# Mutational analysis of a minibinder against Ribonuclease Z

The target was Ribonuclease Z from Flavobacteriia, possibly a single domain of the protein.

Target sequence: MISEQHDNYTLLKDEKDDIQDFASFLSRIYDQFKGKNLIVDLLKYEEASLMDLISFLELSNKHRATKQSFVLVNTALSRDEIPDELLVVPTVHEATDVISMEDMERELGF

Starting binder sequence: SGPLYDYVRRKLIRAIRRLKRLIESGAPEEEIIRTAKLIEVILYLNPRAIPYMIKRIIEEALRQ

Co-folded model of the target and the binder:
């Protein structure tokens, strides 16, 4: 796994070829990412299934419950195919826009 | 319309509905102002996705 630190987020990329193993691995080492906004870059998985993306849902719910952003980056599925509570955007740039908005919302007490 | 637009649109609808409920219930001014600031933040940070759809978003929010 590649981890890139930025001012207001950490970008995570998989070095292997199994998206559900990546979700399981990230869940095992999750404690080191507490308190950080996370972007999980899944762009290399061009044919990801709904179940592949849902494998991140429990971790996303856990992380967002600590008032931190959790955003997947992938293009395989349309928004209508993905549950509302799982935020998936097609580019890292859009993920950073989401994080900036959510940080400002949290500063306002939401 | 992309995934970010849909996410921002849903947040804006919820914020407008919250503001309407607070005004109708006579909530404290501080809560009304805080909610109005939330709407402003959403609009400011999404200038390309929201402005051309704002009328439709407001109409949807007010329908409940």
């Amino acid at each position: 796994m590649i981890s890139e630190q930025h001012d207001n987020y950490t970008l995570l990329k998989d070095e292997k070829d199994d998206i559900q193993d990546f979700a399981s691995f990230l869940s095992r080492i999750y404690d080191q990412f507490k308190g950080k906004n996370l972007i999980v870059d899944l762009l290399k998985y061009e044919e990801a299934s709904l179940m592949d993306l849902i494998s991140f849902l429990e971790l996303s719910n856990k992380h967002r419950a600590t008032k931190q952003s959790f955003v997947l980056v992938n293009t395989a599925l349309s928004r209508d195919e993905i549950p509302d509570e799982l935020l998936v955007v097609p580019t890292v740039h859009e993920a950073t826009d989401v994080i900036s908005m959510e940080d400002m919302e949290r500063e306002l007490g939401f | 319309s992309g995934p970010l637009y849909d996410y921002v649109r849903r947040k804006l609808i919820r914020a407008i509905r919250r503001l309407k409920r607070l005004i109708e219930s006579g909530a404290p001014e501080e809560e009304i102002i805080r909610t109005a600031k939330l709407i402003e933040v959403i609009l400011y940070l999404n200038p390309r996705a929201i402005p051309y759809m704002i009328k439709r978003i407001i109409e949807e929010a007010l329908r409940q």

All structures and outcomes described here were predicted computationally, and none was measured.

## 1. P3L+Y7E

Predicted affinity decreased following P3L+Y7E, relative to the template (the best design so far, here the starting binder). Both mutations lay in binder helix 1, where they replaced a rigid proline and exchanged an aromatic ring for an acid. Neither design could be placed reliably on the target, so contacts offered no explanation. The template was retained.

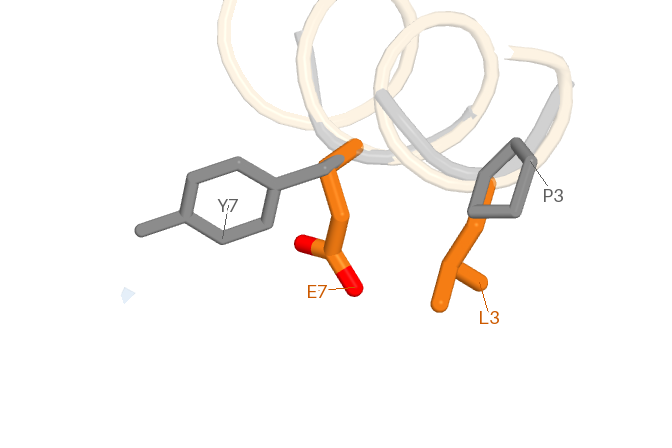
Close-up of P3L+Y7E with the old binder laid onto the new pose, old side chains gray and new ones orange; target residues, blue in other close-ups, are too distant to be drawn. The close-ups each come from a single predicted structure, whose polar contacts are dashed; some don't hold up in repeat predictions, and the text doesn't count them.

## 2. K11E+L45R

K11E+L45R was flagged for a possible loss of predicted affinity. It reversed a charge in binder helix 1 and replaced a hydrophobic side chain in helix 2 with a cation. The binding mode remained uncertain, and the loss could not be assigned to either mutation. Both were discarded.

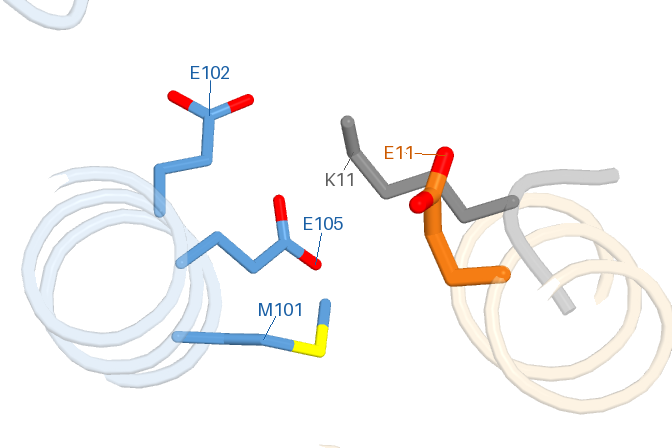
Close-up of K11E with target M101, E102 and E105.

## 3. L4K+K37L

According to the model, L4K+K37L probably left recognition of the target about the same. The pair added a positive charge to binder helix 1 and removed one from helix 2. With no dependable pose before or after, the result said little about either position, and the template was unchanged.

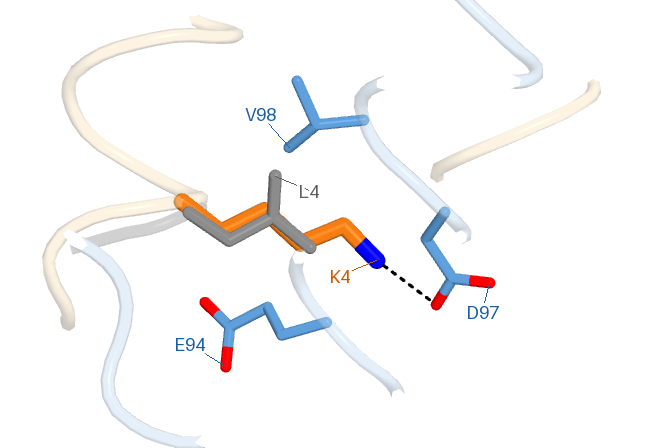
Close-up of L4K with target E94, D97 and V98.

## 4. K11P+R34Q

When K11P+R34Q was applied, predicted binding went down. Proline lacks a backbone amide hydrogen and may have disrupted binder helix 1, while glutamine removed a charge from helix 2. No credible interface was available to test either explanation, and neither mutation was kept.

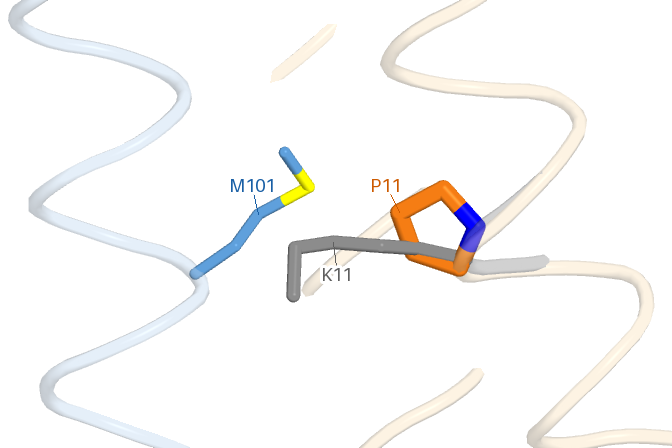
Close-up of K11P with target M101, the old binder laid onto the new pose.

## 5. I42H+L62K

Following I42H+L62K, both in binder helix 2, predicted affinity increased greatly. A well-defined pose emerged, in which H42 lay against target M101 and hydrogen-bonded to target E105. Unlike isoleucine, histidine offers both a flat packing surface and polar nitrogens, which plausibly suited this adjacent methionine and glutamate.

K62 made no persistent target contact, but could have acted indirectly, so the gain could not be credited to H42 alone. This design became the template.

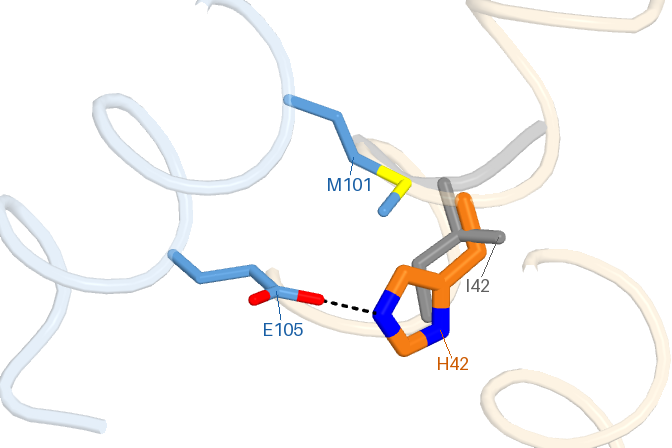
Close-up of I42H with target M101 and E105.

## 6. L4E+D6Q

The model flagged L4E+D6Q, in binder helix 1, for a large potential loss of affinity. In the template, L4 rested against target E94 and D97, and D6 formed a salt bridge with target R79. The mutant no longer adopted a reliable pose. Repulsion between E4 and the target acids, loss of the salt bridge, or both may have been responsible. The pair was rejected.

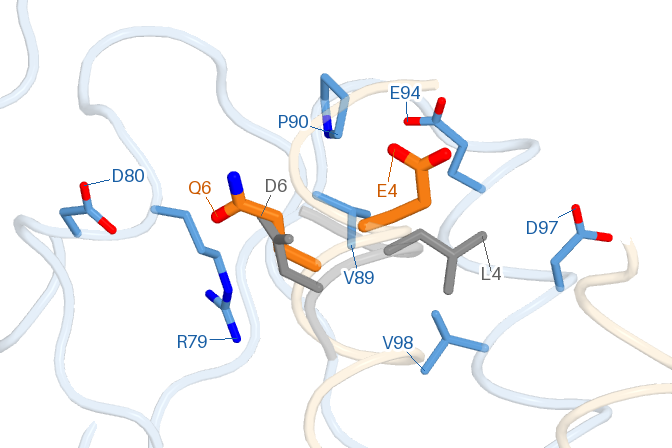
Close-up of L4E+D6Q with target residues including R79, E94 and D97.

## 7. L45F

Per the model, L45F probably enhanced recognition of the target. In binder helix 2, L45 had contacted only target M101, whereas F45 extended across target D97, S100, M101 and M104. The broad aromatic ring apparently covered more of the target helix, including its flexible, nonpolar methionines. L45F was carried into the template.

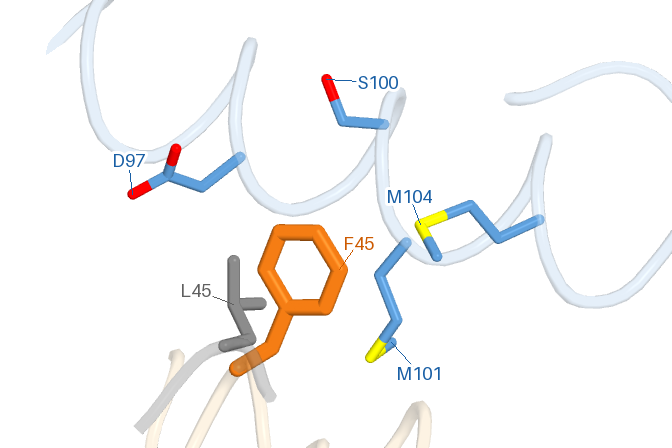
Close-up of L45F with target D97, S100, M101 and M104.

## 8. P3G

With P3G applied, predicted binding stayed essentially flat. At the start of binder helix 1, P3 had touched target R79 and P90, while G3 only grazed target V89 and E94. The backbone of binder L4 gained a hydrogen bond to target E94, and binder Y7 reached target V98, possibly offsetting the lost packing. The template kept P3.

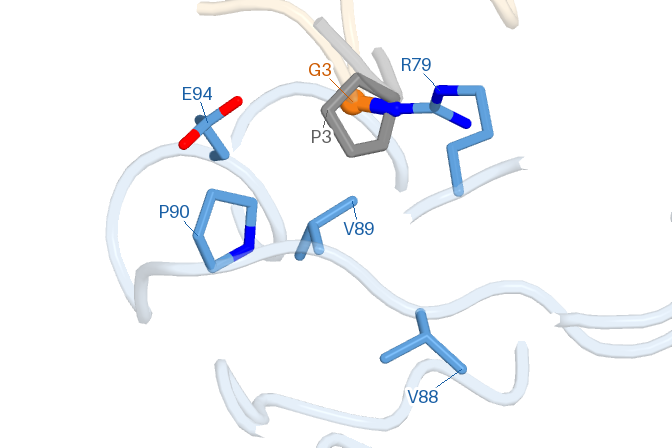
Close-up of P3G with target R79, V88, V89, P90 and E94.

## 9. R34K

Computed affinity was maintained following R34K in binder helix 2. R34 had hydrogen-bonded to the backbone of target L108 and leaned on target L108 and F110. K34 lost that bond but lay against target G109 and F110, suggesting that either long, basic side chain suited the target's C-terminal end. R34 was retained.

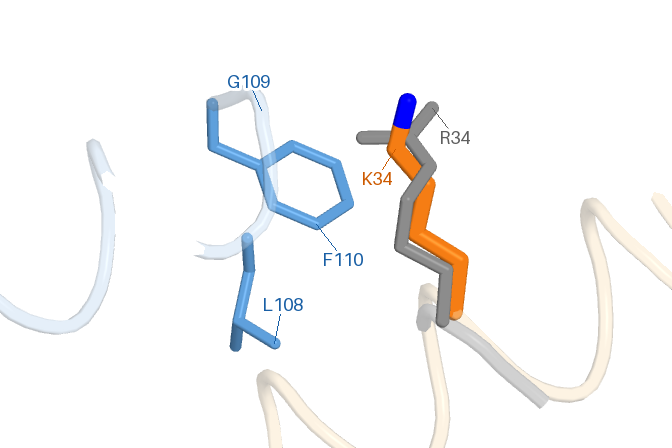
Close-up of R34K with target L108, G109 and F110.

## 10. R10E

R10E was flagged as possibly neutral for predicted affinity. In binder helix 1, R10 sat near the like-charged target R79, and E10 sat near the like-charged target D84. Charge reversal may therefore have traded one repulsion for another. The mutation was not adopted.

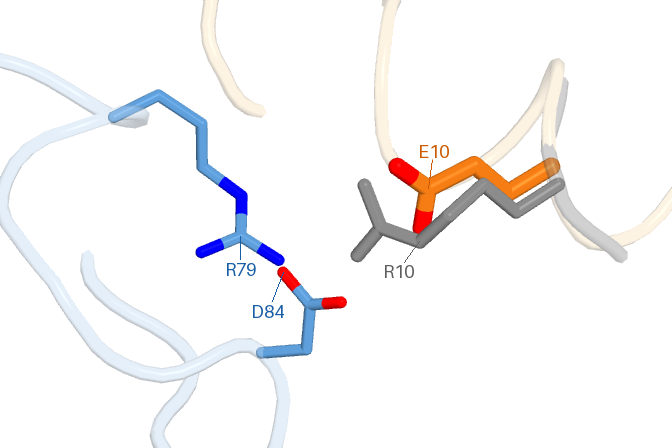
Close-up of R10E with target R79 and D84.

## 11. V8I+P47K

The model indicated that V8I+P47K probably enhanced recognition by a wide margin. In binder helix 1, I8 contacted target M101 as V8 had, with an additional methylene. Position 47, in helix 2, made no lasting target contact as either residue. Further along that helix, however, R48 gained a salt bridge with target D97, Y52 met target E94, and R56 reached target P90.

Removing proline may have regularized helix 2, and isoleucine may have improved packing, but the contributions were not separated. Both mutations entered the template.

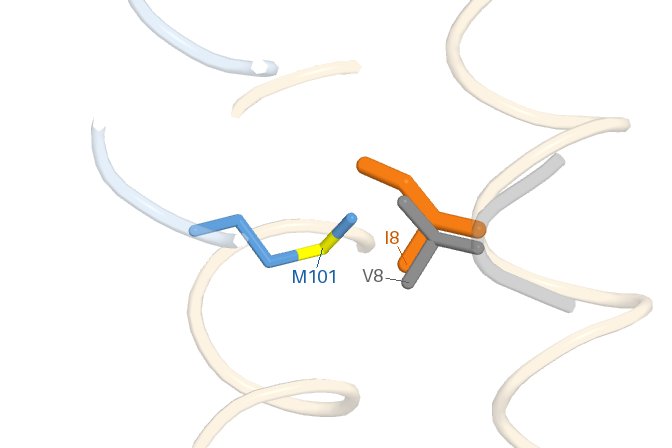
Close-up of V8I with target M101.

## 12. R10M+R18L

When R10M+R18L was introduced into binder helix 1, predicted binding held level. M10 removed the like-charge pairing with target R79 but found no stable partner. L18 only brushed target F110, against which R18 had packed. Both effects may have been minor, or they may have cancelled. The template was unchanged.

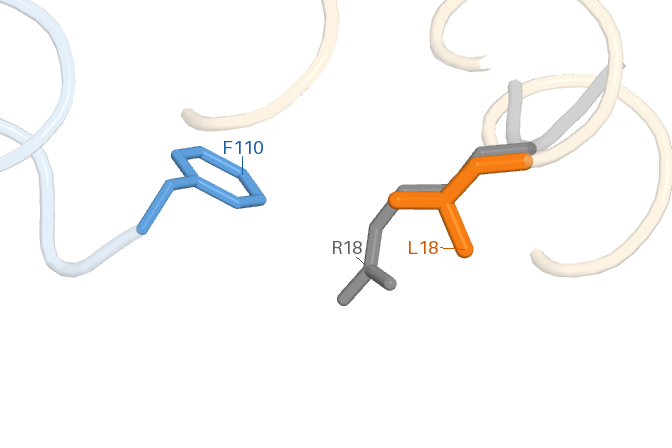
Close-up of R18L with target F110.

## 13. R10N+F45L

Predicted affinity decreased sharply following R10N+F45L. N10 lost the proximity to target R79 without forming a steady contact. L45 still touched target D97, M101 and M104 but not S100, and binder L4 gained contact with target V98.

Because position 10 had tolerated other substitutions and F45L reversed a favorable mutation, loss of the aromatic ring was the likelier cause, although an effect of asparagine on helix 1 was not excluded. Neither mutation was kept.

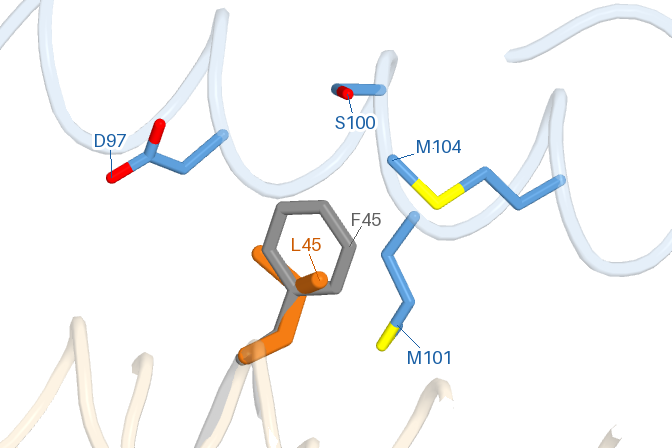
Close-up of F45L with target D97, S100, M101 and M104.

## 14. R48N

R48N, in binder helix 2, was flagged for a possible drop in computed affinity. R48 had formed a salt bridge with target D97, which the shorter, neutral N48 scarcely reached. This single mutation suggested that a long cationic side chain was useful opposite the acidic target helix. R48 was retained.

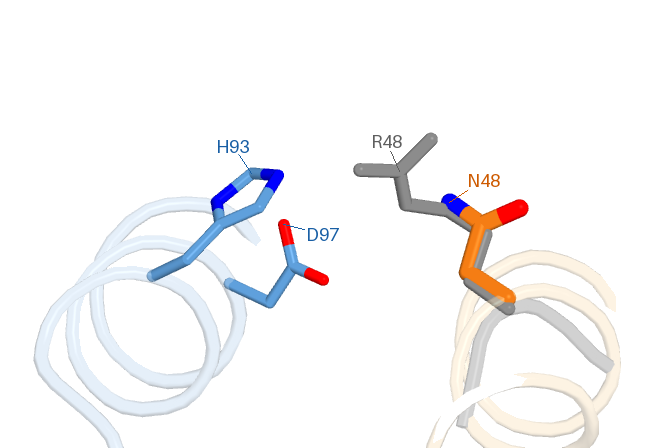
Close-up of R48N with target H93 and D97.

## 15. Y7M

Per the model, Y7M probably left recognition intact. In binder helix 1, Y7 had hydrogen-bonded to target R64 and E102 and contacted target L87 and M101. M7 preserved only the L87 contact. Binder K11 also lost its packing against target E105, while binder Y52 gained a hydrogen bond to target D97. The tyrosine hydrogen bonds thus appeared dispensable when a long hydrophobic side chain took its place. The template kept Y7.

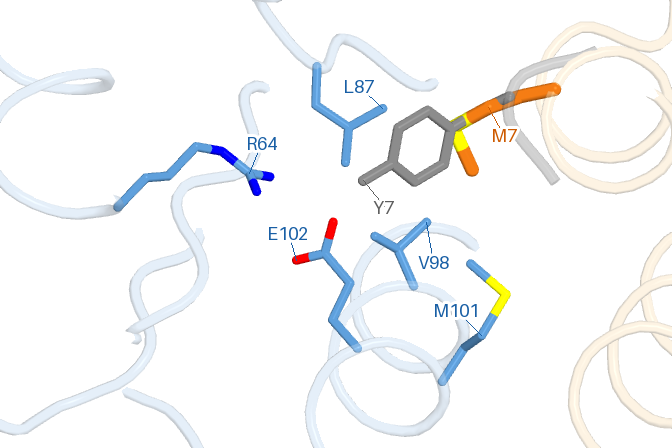
Close-up of Y7M with target R64, L87, V98, M101 and E102.

## 16. L4V+R56K

With L4V+R56K applied, modelled binding stayed about level. In binder helix 1, V4 added target V89 and V98 to the E94 contact made by L4. In helix 2, K56 gave up the packing with target P90 and the salt bridge with target E94 made by R56. Binder Y7 also lost contact with target M101. New nonpolar packing may have balanced these losses, and the pair was not carried forward.

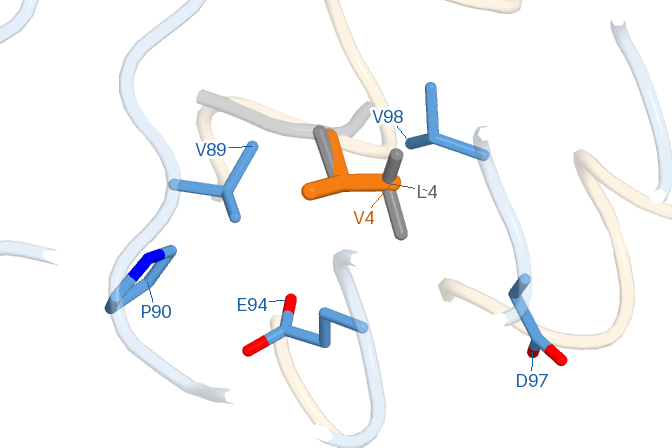
Close-up of L4V with target V89, P90, E94, D97 and V98.

## 17. Y7T+L38F

Following Y7T+L38F, predicted affinity fell substantially. T7 kept none of the tyrosine's contacts, whereas F38, in binder helix 2, touched target E105 and F110 as L38 had. Binder P3, K11 and R18 lost packing with target P90, M101 and F110, respectively. Binder L4 gained target V98 and M101, and binder H42 gained packing with target E105.

Since methionine had been tolerated at position 7, threonine may have been too short to reach target L87. Alternatively, the bulkier F38 may have displaced helix 1. Both mutations were discarded.

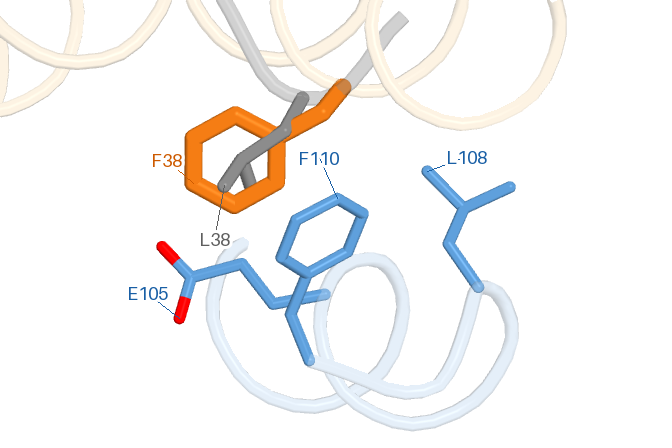
Close-up of L38F with target E105, L108 and F110.

## 18. F45V

F45V was flagged for a large potential loss of predicted affinity. V45 retained contact with target M101 but lost target D97, S100 and M104. New contacts from binder Y7 to target V98, Y44 to target M104 and Y52 to target D97 evidently did not compensate. Together with the leucine variants, this suggested that position 45 needed a large side chain to span the target helix. F45 was retained.

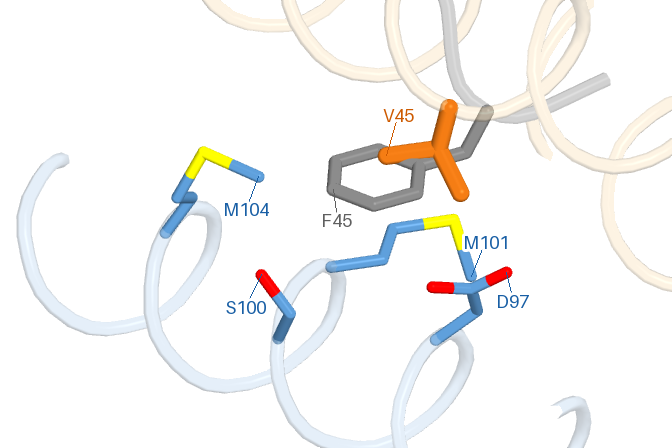
Close-up of F45V with target D97, S100, M101 and M104.

## 19. Y52F

In the model, Y52F probably preserved recognition of the target. F52, in binder helix 2, lay against target H93 and E94 just as Y52 had, implying that the hydroxyl contributed little. The template was unchanged.

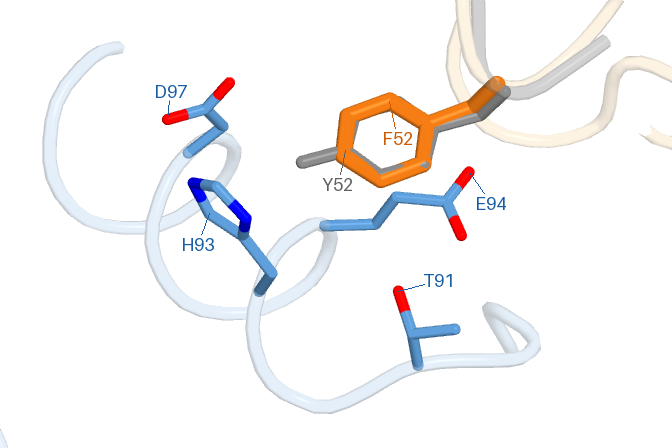
Close-up of Y52F with target T91, H93, E94 and D97.

## Final design and target preferences

The best design overall was design 11, which carried V8I+I42H+L45F+P47K+L62K. It had a confidently modelled interface and far better predicted binding than the starting binder.

Final binder sequence: SGPLYDYIRRKLIRAIRRLKRLIESGAPEEEIIRTAKLIEVHLYFNKRAIPYMIKRIIEEAKRQ

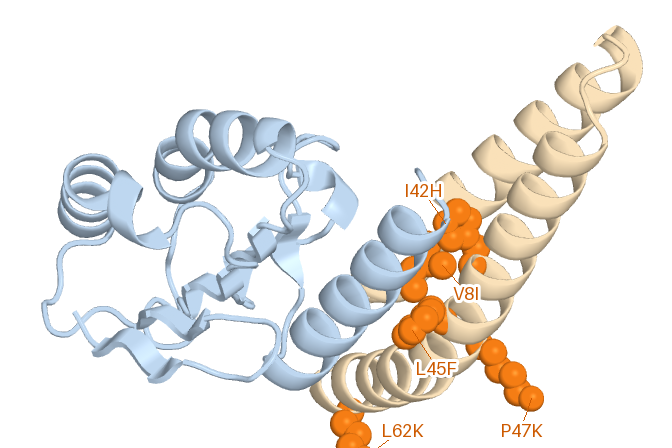
The final complex, with the target pale blue, the binder pale orange and side chains differing from the start shown as orange spheres.

The predictions favored a binder that covered the target helix from H93 to L108, with hydrophobic packing around target M101 and polar or basic partners for the flanking acids. The clearest preferences were for a large aromatic at binder position 45, spanning target M101 and M104, and a long cation at position 48, opposite target D97. Binder H42, which hydrogen-bonded to target E105, and I8, which touched target M101, were also favored, although only alongside L62K and P47K, respectively. Binder K11 supplied a further salt bridge to target E105.

Position 7 accepted tyrosine or methionine against target L87, position 52 either aromatic tested, and position 34 either arginine or lysine. Positions 3 and 10 appeared permissive. The predictions disfavored smaller side chains at position 45 and a short, neutral one at 48. Less certainly, because these were tested only in pairs, they argued against an acid at position 4 near target E94 and D97, loss of D6, threonine at 7, added bulk at 38, and proline within either binder helix.